Q: The starting design is a 78-residue minibinder against an S24 family peptidase from Butyricimonas.

Target: MTFPQFNESWLLTGEGKMLKDDPEIPHMEALSIGIPHIEFIEAYCGPGQGFDVAVMRKECPMYNIPGMEGADFTIKAKGRSMINREYPDRSVKEGDYIGCVKCRSGVIRFGEVYALATSEGIMVKIVQESDREGYVLLESFNKEEGFKPFHYPIVDIHDMALVVAVASINRWA

Starting binder: PSERERRRERESAREIRRLIIEAATDPNISKKERERKMERIAELSKYISPGIKRRLLKIAEYLGNFRVIYLLKKAFNQ

The predicted pose of the binder on its target:
């Protein structure tokens, strides 16, 4: 994988552009073929790997799901931890498509739901402030089945993406 | 600022840029290796201006590795 070269004059002086070349990935092309989908979030791994959309476009199926406008990728929900009985409109169940936007600023919007890339795969959690320096508190919606909050070291989070949409297919036949 | 100080600043900025790119893009980097790179960044940060620090943060944000962005902000804010 090659990276764009950074303009040293800009780095040292602030004048000019950060990149020597413009980014080449067109948004319109992505919309015409859909966005990448990660089917097996428990097996998504790679030491030090974050959410690399260019790699996903090469290795994952591309789906065009109505309502996922603006998402960078989708993931397949696994498990019951994000079932939300109090507010069913903000619930995630097994097999749902979760629309994600890669975080690019390093700023955490506490109280929001994120997809977290870790060495053990992708987790979907509510991210809260922790009273422990260097940690976040990870919460699940599903308190009723014993999914308790836990503190998690920020340095163990390889990458984050904001959950922006959930699409469910409930088959009746 | 002397010519020696300006040269040290340029060299420090280049080295920090290299360390950021390595930490953010090496899929095989170990925790110990990453920590060593961040310690070196913290040492070199003493020789660069706040403007250069801000632009190095923009480079890290462009690379999109949340962990490296977090650690870099910590190294520059001490």
């Amino acid at each position: 994988m090659t990276f764009p070269q950074f303009n040293e004059s800009w780095l040292l002086t602030g004048e000019g552009k950060m990149l020597k070349d413009d980014p080449e990935i067109p948004h319109m092309e992505a919309l015409s073929i859909g966005i990448p989908h990660i089917e097996f979030i428990e097996a998504y791994c790679g030491p030090g790997q974050g959410f690399d959309v260019a790699v996903m476009r090469k290795e994952c199926p591309m789906y065009n799901i109505p309502g996922m406008e603006g998402a960078d990728f989708t993931i397949k929900a696994k498990g019951r931890s994000m079932i939300n009985r109090e507010y069913p409109d903000r619930s995630v169940k097994e097999g749902d498509y979760i629309g994600c936007v890669k975080c690019r600023s390093g700023v955490i919007r506490f109280g929001e739901v994120y997809a977290l890339a870790t060495s053990e795969g992708i987790m979907v959690k509510i991210v809260q402030e922790s009273d422990r320096e260097g940690y976040v508190l990870l919460e699940s919606f599903n308190k009723e089945e014993g999914f308790k909050p836990f503190h998690y070291p920020i340095v163990d989070i390889h990458d984050m993406a904001l959950v922006v949409a959930v699409a469910s297919i409930n088959r009746w036949a | 600022p002397s010519e020696r100080e300006r040269r040290r600043e340029r060299e420090s900025a280049r080295e920090i840029r290299r360390l950021i790119i390595e930490a953010a893009t090496d899929p095989n980097i170990s925790k110990k290796e990453r920590e060593r790179k961040m310690e070196r960044i913290a040492e070199l940060s003493k020789y660069i201006s706040p403007g250069i620090k801000r632009r190095l943060l923009k480079i890290a944000e462009y690379l999109g590795n949340f962990r490296v962005i977090y650690l870099l902000k910590k190294a520059f804010n001490q």

How does it sit?

A: Binder helices 1 and 3 cover the target's F6, W10, L11 and L12, with salt bridges to target E8. Helix 4 lies on a second patch, around target I108 and I154 to M160. All structures and effects here are predicted, and none comes from measurement. Each trial alters the baseline, the best binder so far.

Q: What does R55Y do?

A: Predicted binding is much weaker. From helix 3, R55 hydrogen-bonds to the backbone of target W10, L11 and L12. Tyrosine probably cannot replace arginine's spread of hydrogen-bond donors, though the variant has no reliable placement to confirm this.

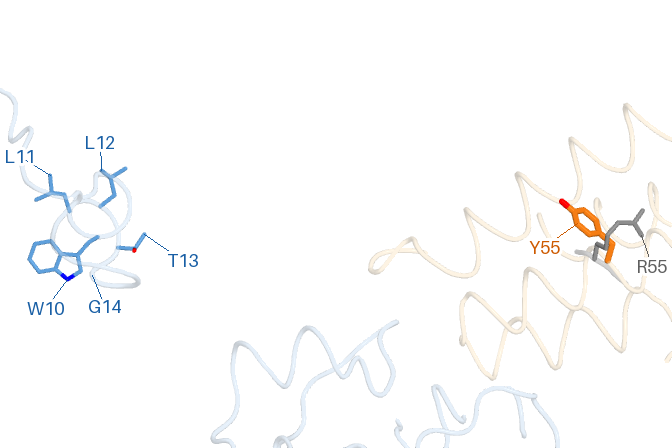
R55Y beside target W10 to G14, with the old side chain gray, the new one orange and target residues blue. Each close-up shows one of several predicted models, with close polar atoms joined by dashes; the description keeps to bonds found in a majority of the models.

Q: And I52Q with E61D?

A: The pair is expected to hurt greatly. In the baseline's helix 3, I52 rests on target L12 and E61 on target S105. Putting a polar amide against leucine may be costly, but the binding pose is uncertain and neither swap is tested alone.

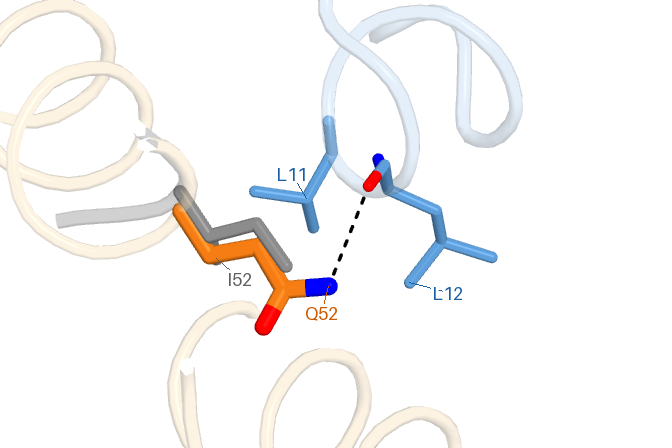
I52Q near target L11 and L12.

Q: What about F66A and Y70W?

A: The modelled interaction gets weaker. On helix 4, F66 nestles among target residues including I108, I157 and M160, while Y70 covers target I154 and V155. Neither replacement keeps a stable contact, and hydrogen bonds to target K102 and S105 disappear. The larger tryptophan apparently cannot make up for the missing phenyl ring.

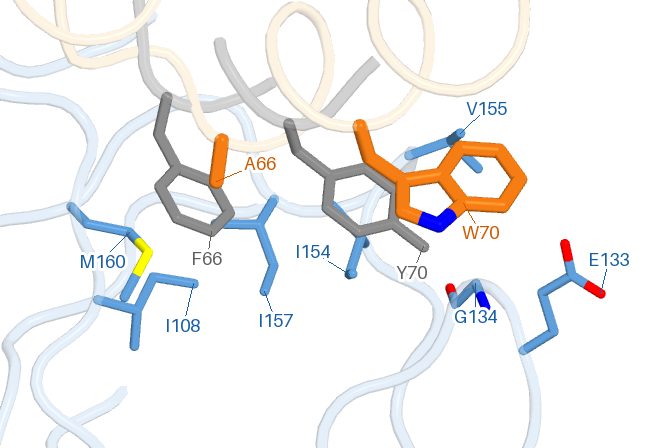
F66A and Y70W with target I108, I154, V155, I157 and M160.

Q: How do R14G and K74Y fare?

A: Their predicted effect is negative. R14 in helix 1 forms a salt bridge with target E8, whereas K74 in helix 4 only grazes target E133. Glycine removes the charge and may loosen the helix, but the variant cannot be placed with confidence, and either swap could be responsible.

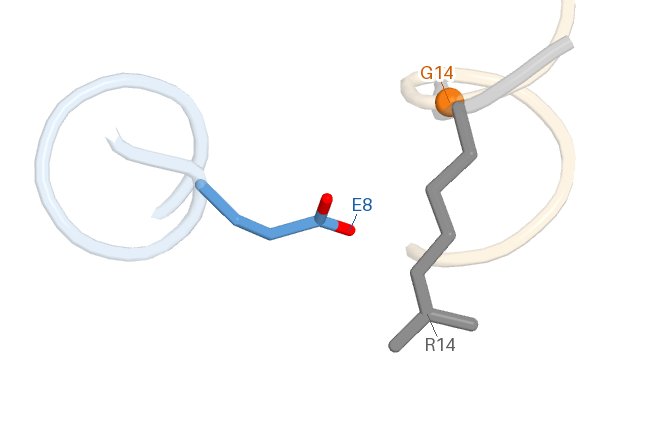
R14G next to target E8.

Q: What happens with R17M and N28L?

A: They are expected to enhance affinity, and both enter the baseline. In helix 1, M17 gives up arginine's salt bridge to target E8 but touches target F6 as well as L11, a good setting for a flexible hydrophobic chain. Loop position 28 skims target P47 either way, while neighbouring binder P27 gains a backbone hydrogen bond to target Q49. The credit cannot be divided.

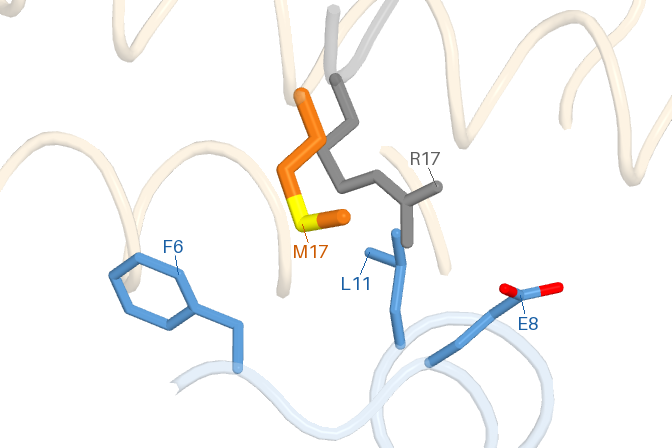
R17M among target F6, E8 and L11.

Q: And K58A together with L71Q?

A: Predicted binding drops sharply. In the baseline, K58 in helix 3 lies against target W10, and L71 in helix 4 brushes target V155. Both swaps remove nonpolar surface, but no dependable pose emerges to show which matters.

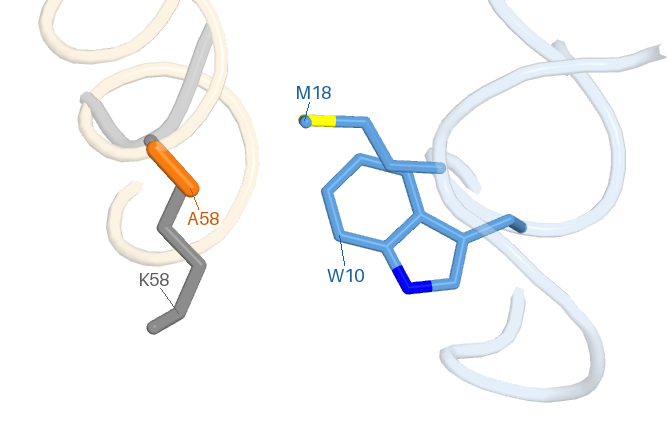
K58A near target W10 and M18.

Q: What do R10A and L28V do?

A: The predicted effect is neutral, so the baseline stays. Alanine in helix 1 still meets target L12, and valine, like leucine, only skims target P47. Arginine's charge seems dispensable at binder position 10.

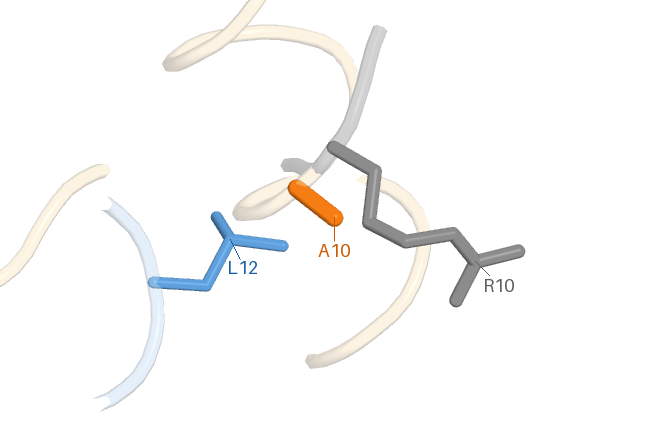
R10A beside target L12.

Q: What about L71Q alone?

A: It is expected to reduce affinity greatly. Either side chain makes only glancing contact with target V155, which hardly explains so large an effect. Hydrogen bonds from binder P27 to target Q49 and binder R67 to target P47 are lost, so leucine may support the binder's own shape.

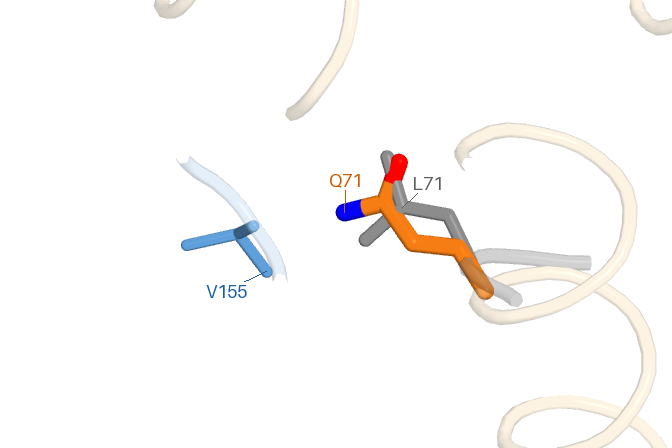
L71Q next to target V155.

Q: And K58A alone?

A: The modelled interaction weakens. Lysine's long chain rests on target W10, while alanine scarcely reaches target W10 or M18. The loss plausibly reflects leaving the tryptophan ring less covered.

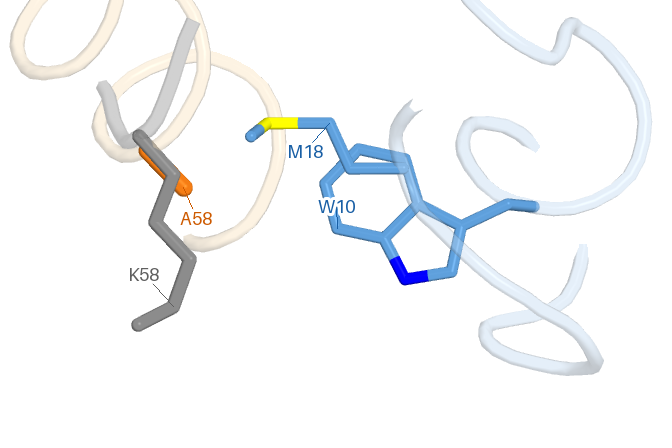
K58A with target W10 and M18.

Q: How does R55F fare?

A: Its predicted effect is strongly negative, and the binder's position becomes uncertain. Phenylalanine's side chain has no donors for the backbone of target W10, L11 and L12. As with tyrosine, aromatic bulk appears a poor substitute for arginine's hydrogen bonds.

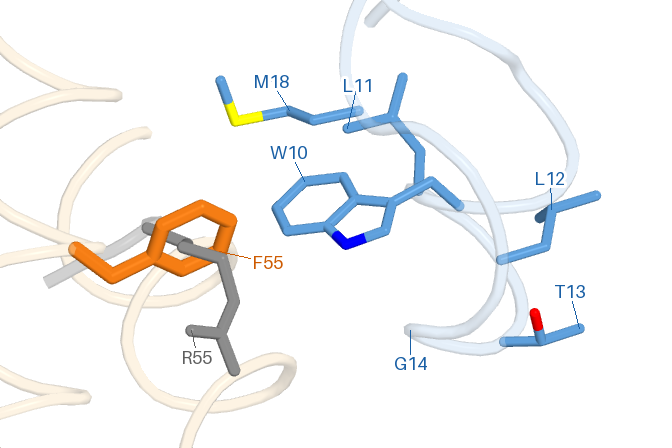
R55F beside target W10 to G14 and M18.

Q: What about E61V with F66Y?

A: Predicted binding is weaker. V61 leans on target R104, which glutamate only grazed, but Y66 keeps just target D159 from phenylalanine's pocket. Hydrogen bonds to target P47 and Q49 also go. The added hydroxyl may suit that largely nonpolar site poorly, although the valine could contribute.

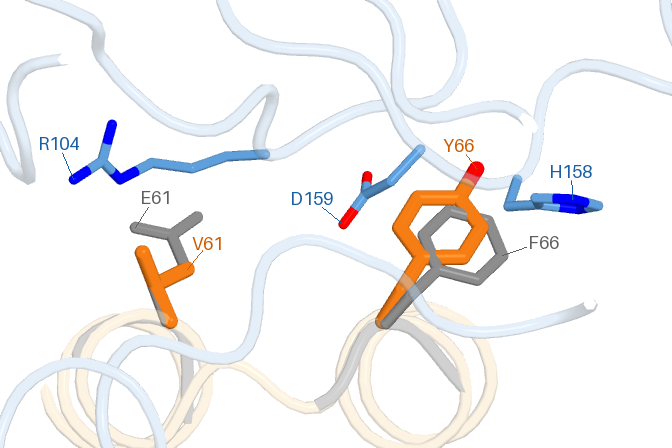
F66Y and E61V near target R104, H158 and D159, with the old binder overlaid on the new pose.

Q: What comes of L28N and R67L?

A: The modelled interaction gets much stronger, making this the baseline. Position 28 returns to asparagine, with no lasting target contact. On helix 4, L67 loses arginine's hydrogen bonds to target P47 and V155 but still sits against target V155 and H158. Binder K31 gains a salt bridge to target D156, and binder N65 a hydrogen bond to the backbone of target H158. Compact leucine may let the surfaces settle together, though it is not tested separately.

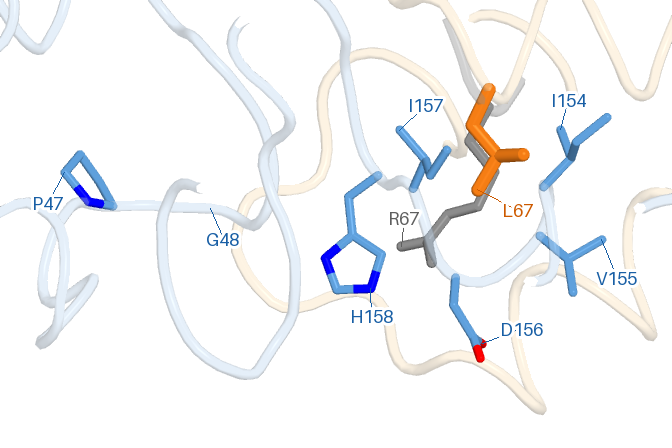
R67L with target P47, G48 and I154 to H158.

Q: And R55K with Y62L?

A: These helix 3 swaps are expected to hurt. L62 retains tyrosine's contacts with target F6, M18 and L19. K55 still touches target W10 and L11 but loses the hydrogen bonds to the target backbone. This suggests that positive charge alone is insufficient, though Y62L may share the blame.

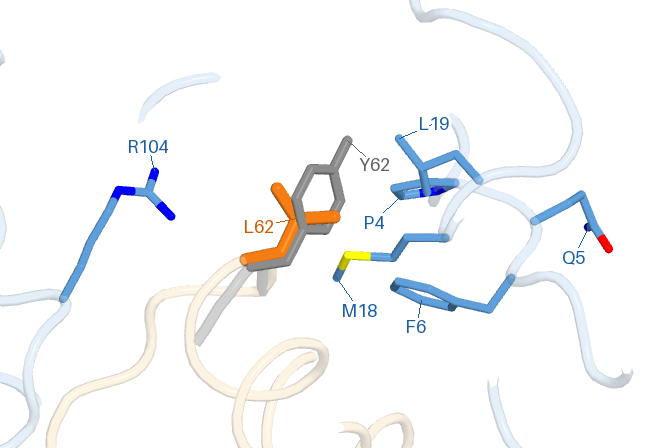
Y62L among target P4, F6, M18, L19 and R104.

Q: What does A75V do?

A: It is expected to help, and joins the baseline. Neither residue at this helix 4 position makes steady contact with the target, so the effect is presumably indirect, perhaps through fuller packing within the binder. Binder M17 regains target F6, and backbone hydrogen bonds link binder P27 to target Q49 and binder I29 to target G48.

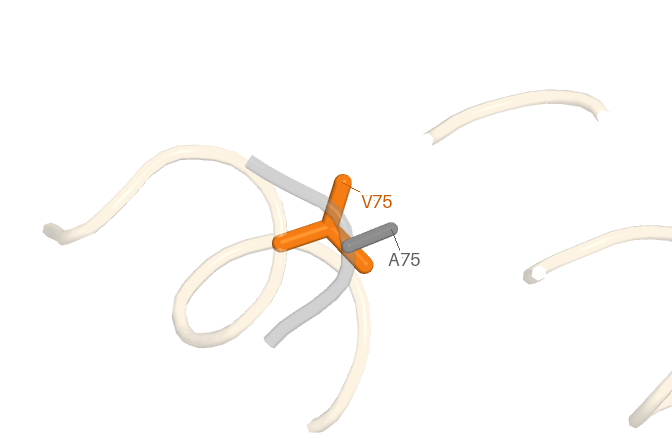
A75V, with no target residue near enough to draw.

Q: How about T25M and N65K?

A: Predicted binding is about the same, so neither is kept. In helix 1, M25 settles on target F3 and P4, where threonine made only light contact nearby. In the loop, K65 hydrogen-bonds to target G48 in place of target H158. Binder P27 and I29 lose their backbone bonds to target G48, so gains and losses may cancel.

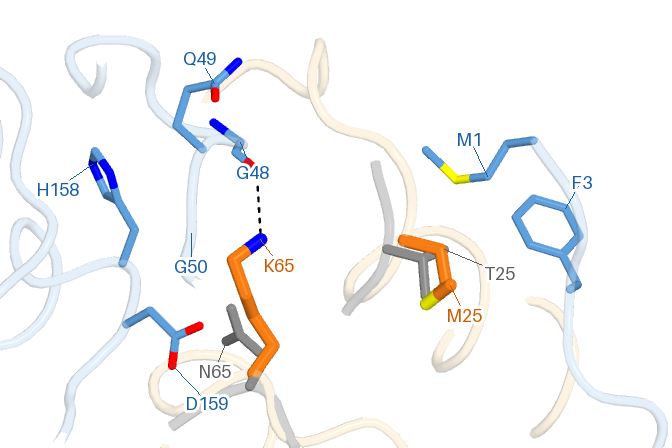
N65K and T25M with target M1, F3, G48 to G50, H158 and D159.

Q: What happens with F66H?

A: A large reduction in affinity is expected. Histidine touches target C103, G106 and M160 but lets go of target I108 and D159, and the binder's backbone hydrogen bonds to target K102 and R104 vanish. A smaller, more polar ring seems unable to anchor this region.

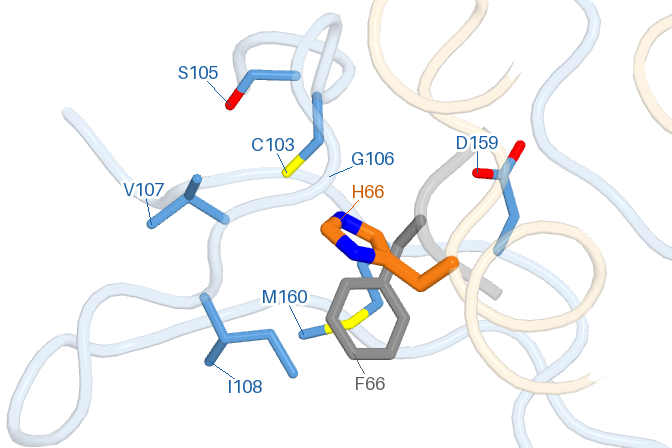
F66H among target C103, G106, I108, D159 and M160.

Q: And R10I?

A: The modelled interaction is essentially unchanged, and the baseline stands. Isoleucine meets target L12 as arginine does, though binder I29 loses its backbone bond to target G48. As with alanine, the position looks tolerant.

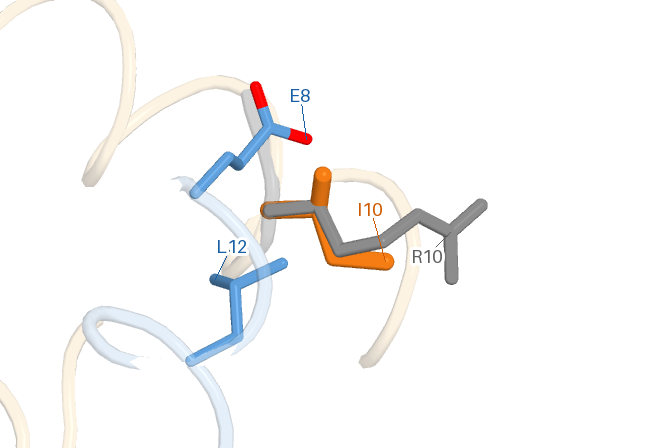
R10I near target E8 and L12.

Q: What about P27A?

A: It is expected to make little difference, so proline stays. This loop residue hydrogen-bonds to target G48 and Q49 through its backbone, which alanine supplies just as well.

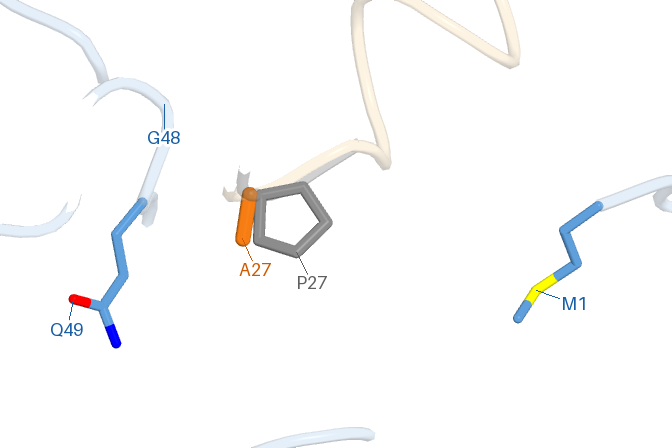
P27A beside target M1, G48 and Q49.

Q: Which design comes out best overall?

A: The one carrying R17M, R67L and A75V, whose predicted binding is much stronger than the starting design's and whose interface is confidently modelled.

Its sequence: PSERERRRERESAREIMRLIIEAATDPNISKKERERKMERIAELSKYISPGIKRRLLKIAEYLGNFLVIYLLKKVFNQ

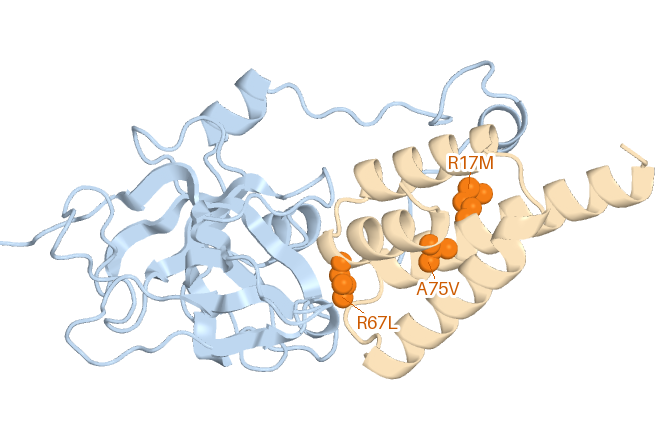
The whole final complex, with the target pale blue, the binder pale orange and the side chains changed by R17M, R67L and A75V as orange spheres.

Q: So what does this target want from a binder?

A: The predictions favor two anchors: arginine at binder position 55, hydrogen-bonding to the backbone of target W10 to L12, and phenylalanine at 66, against target I108 and M160. Around them, they favor lysine's long chain at 58 over target W10, and hydrophobic residues at 17 and 67, although those two each arrive with another swap. Binder L71 and V75 are preferred despite little direct contact, while positions 10 and 27 tolerate the replacements tried.

They argue against aromatic rings at 55, histidine at 66, alanine at 58 and glutamine at 71. Lysine at 55 and alanine or tyrosine at 66 also look unfavorable, on the weaker evidence of paired swaps.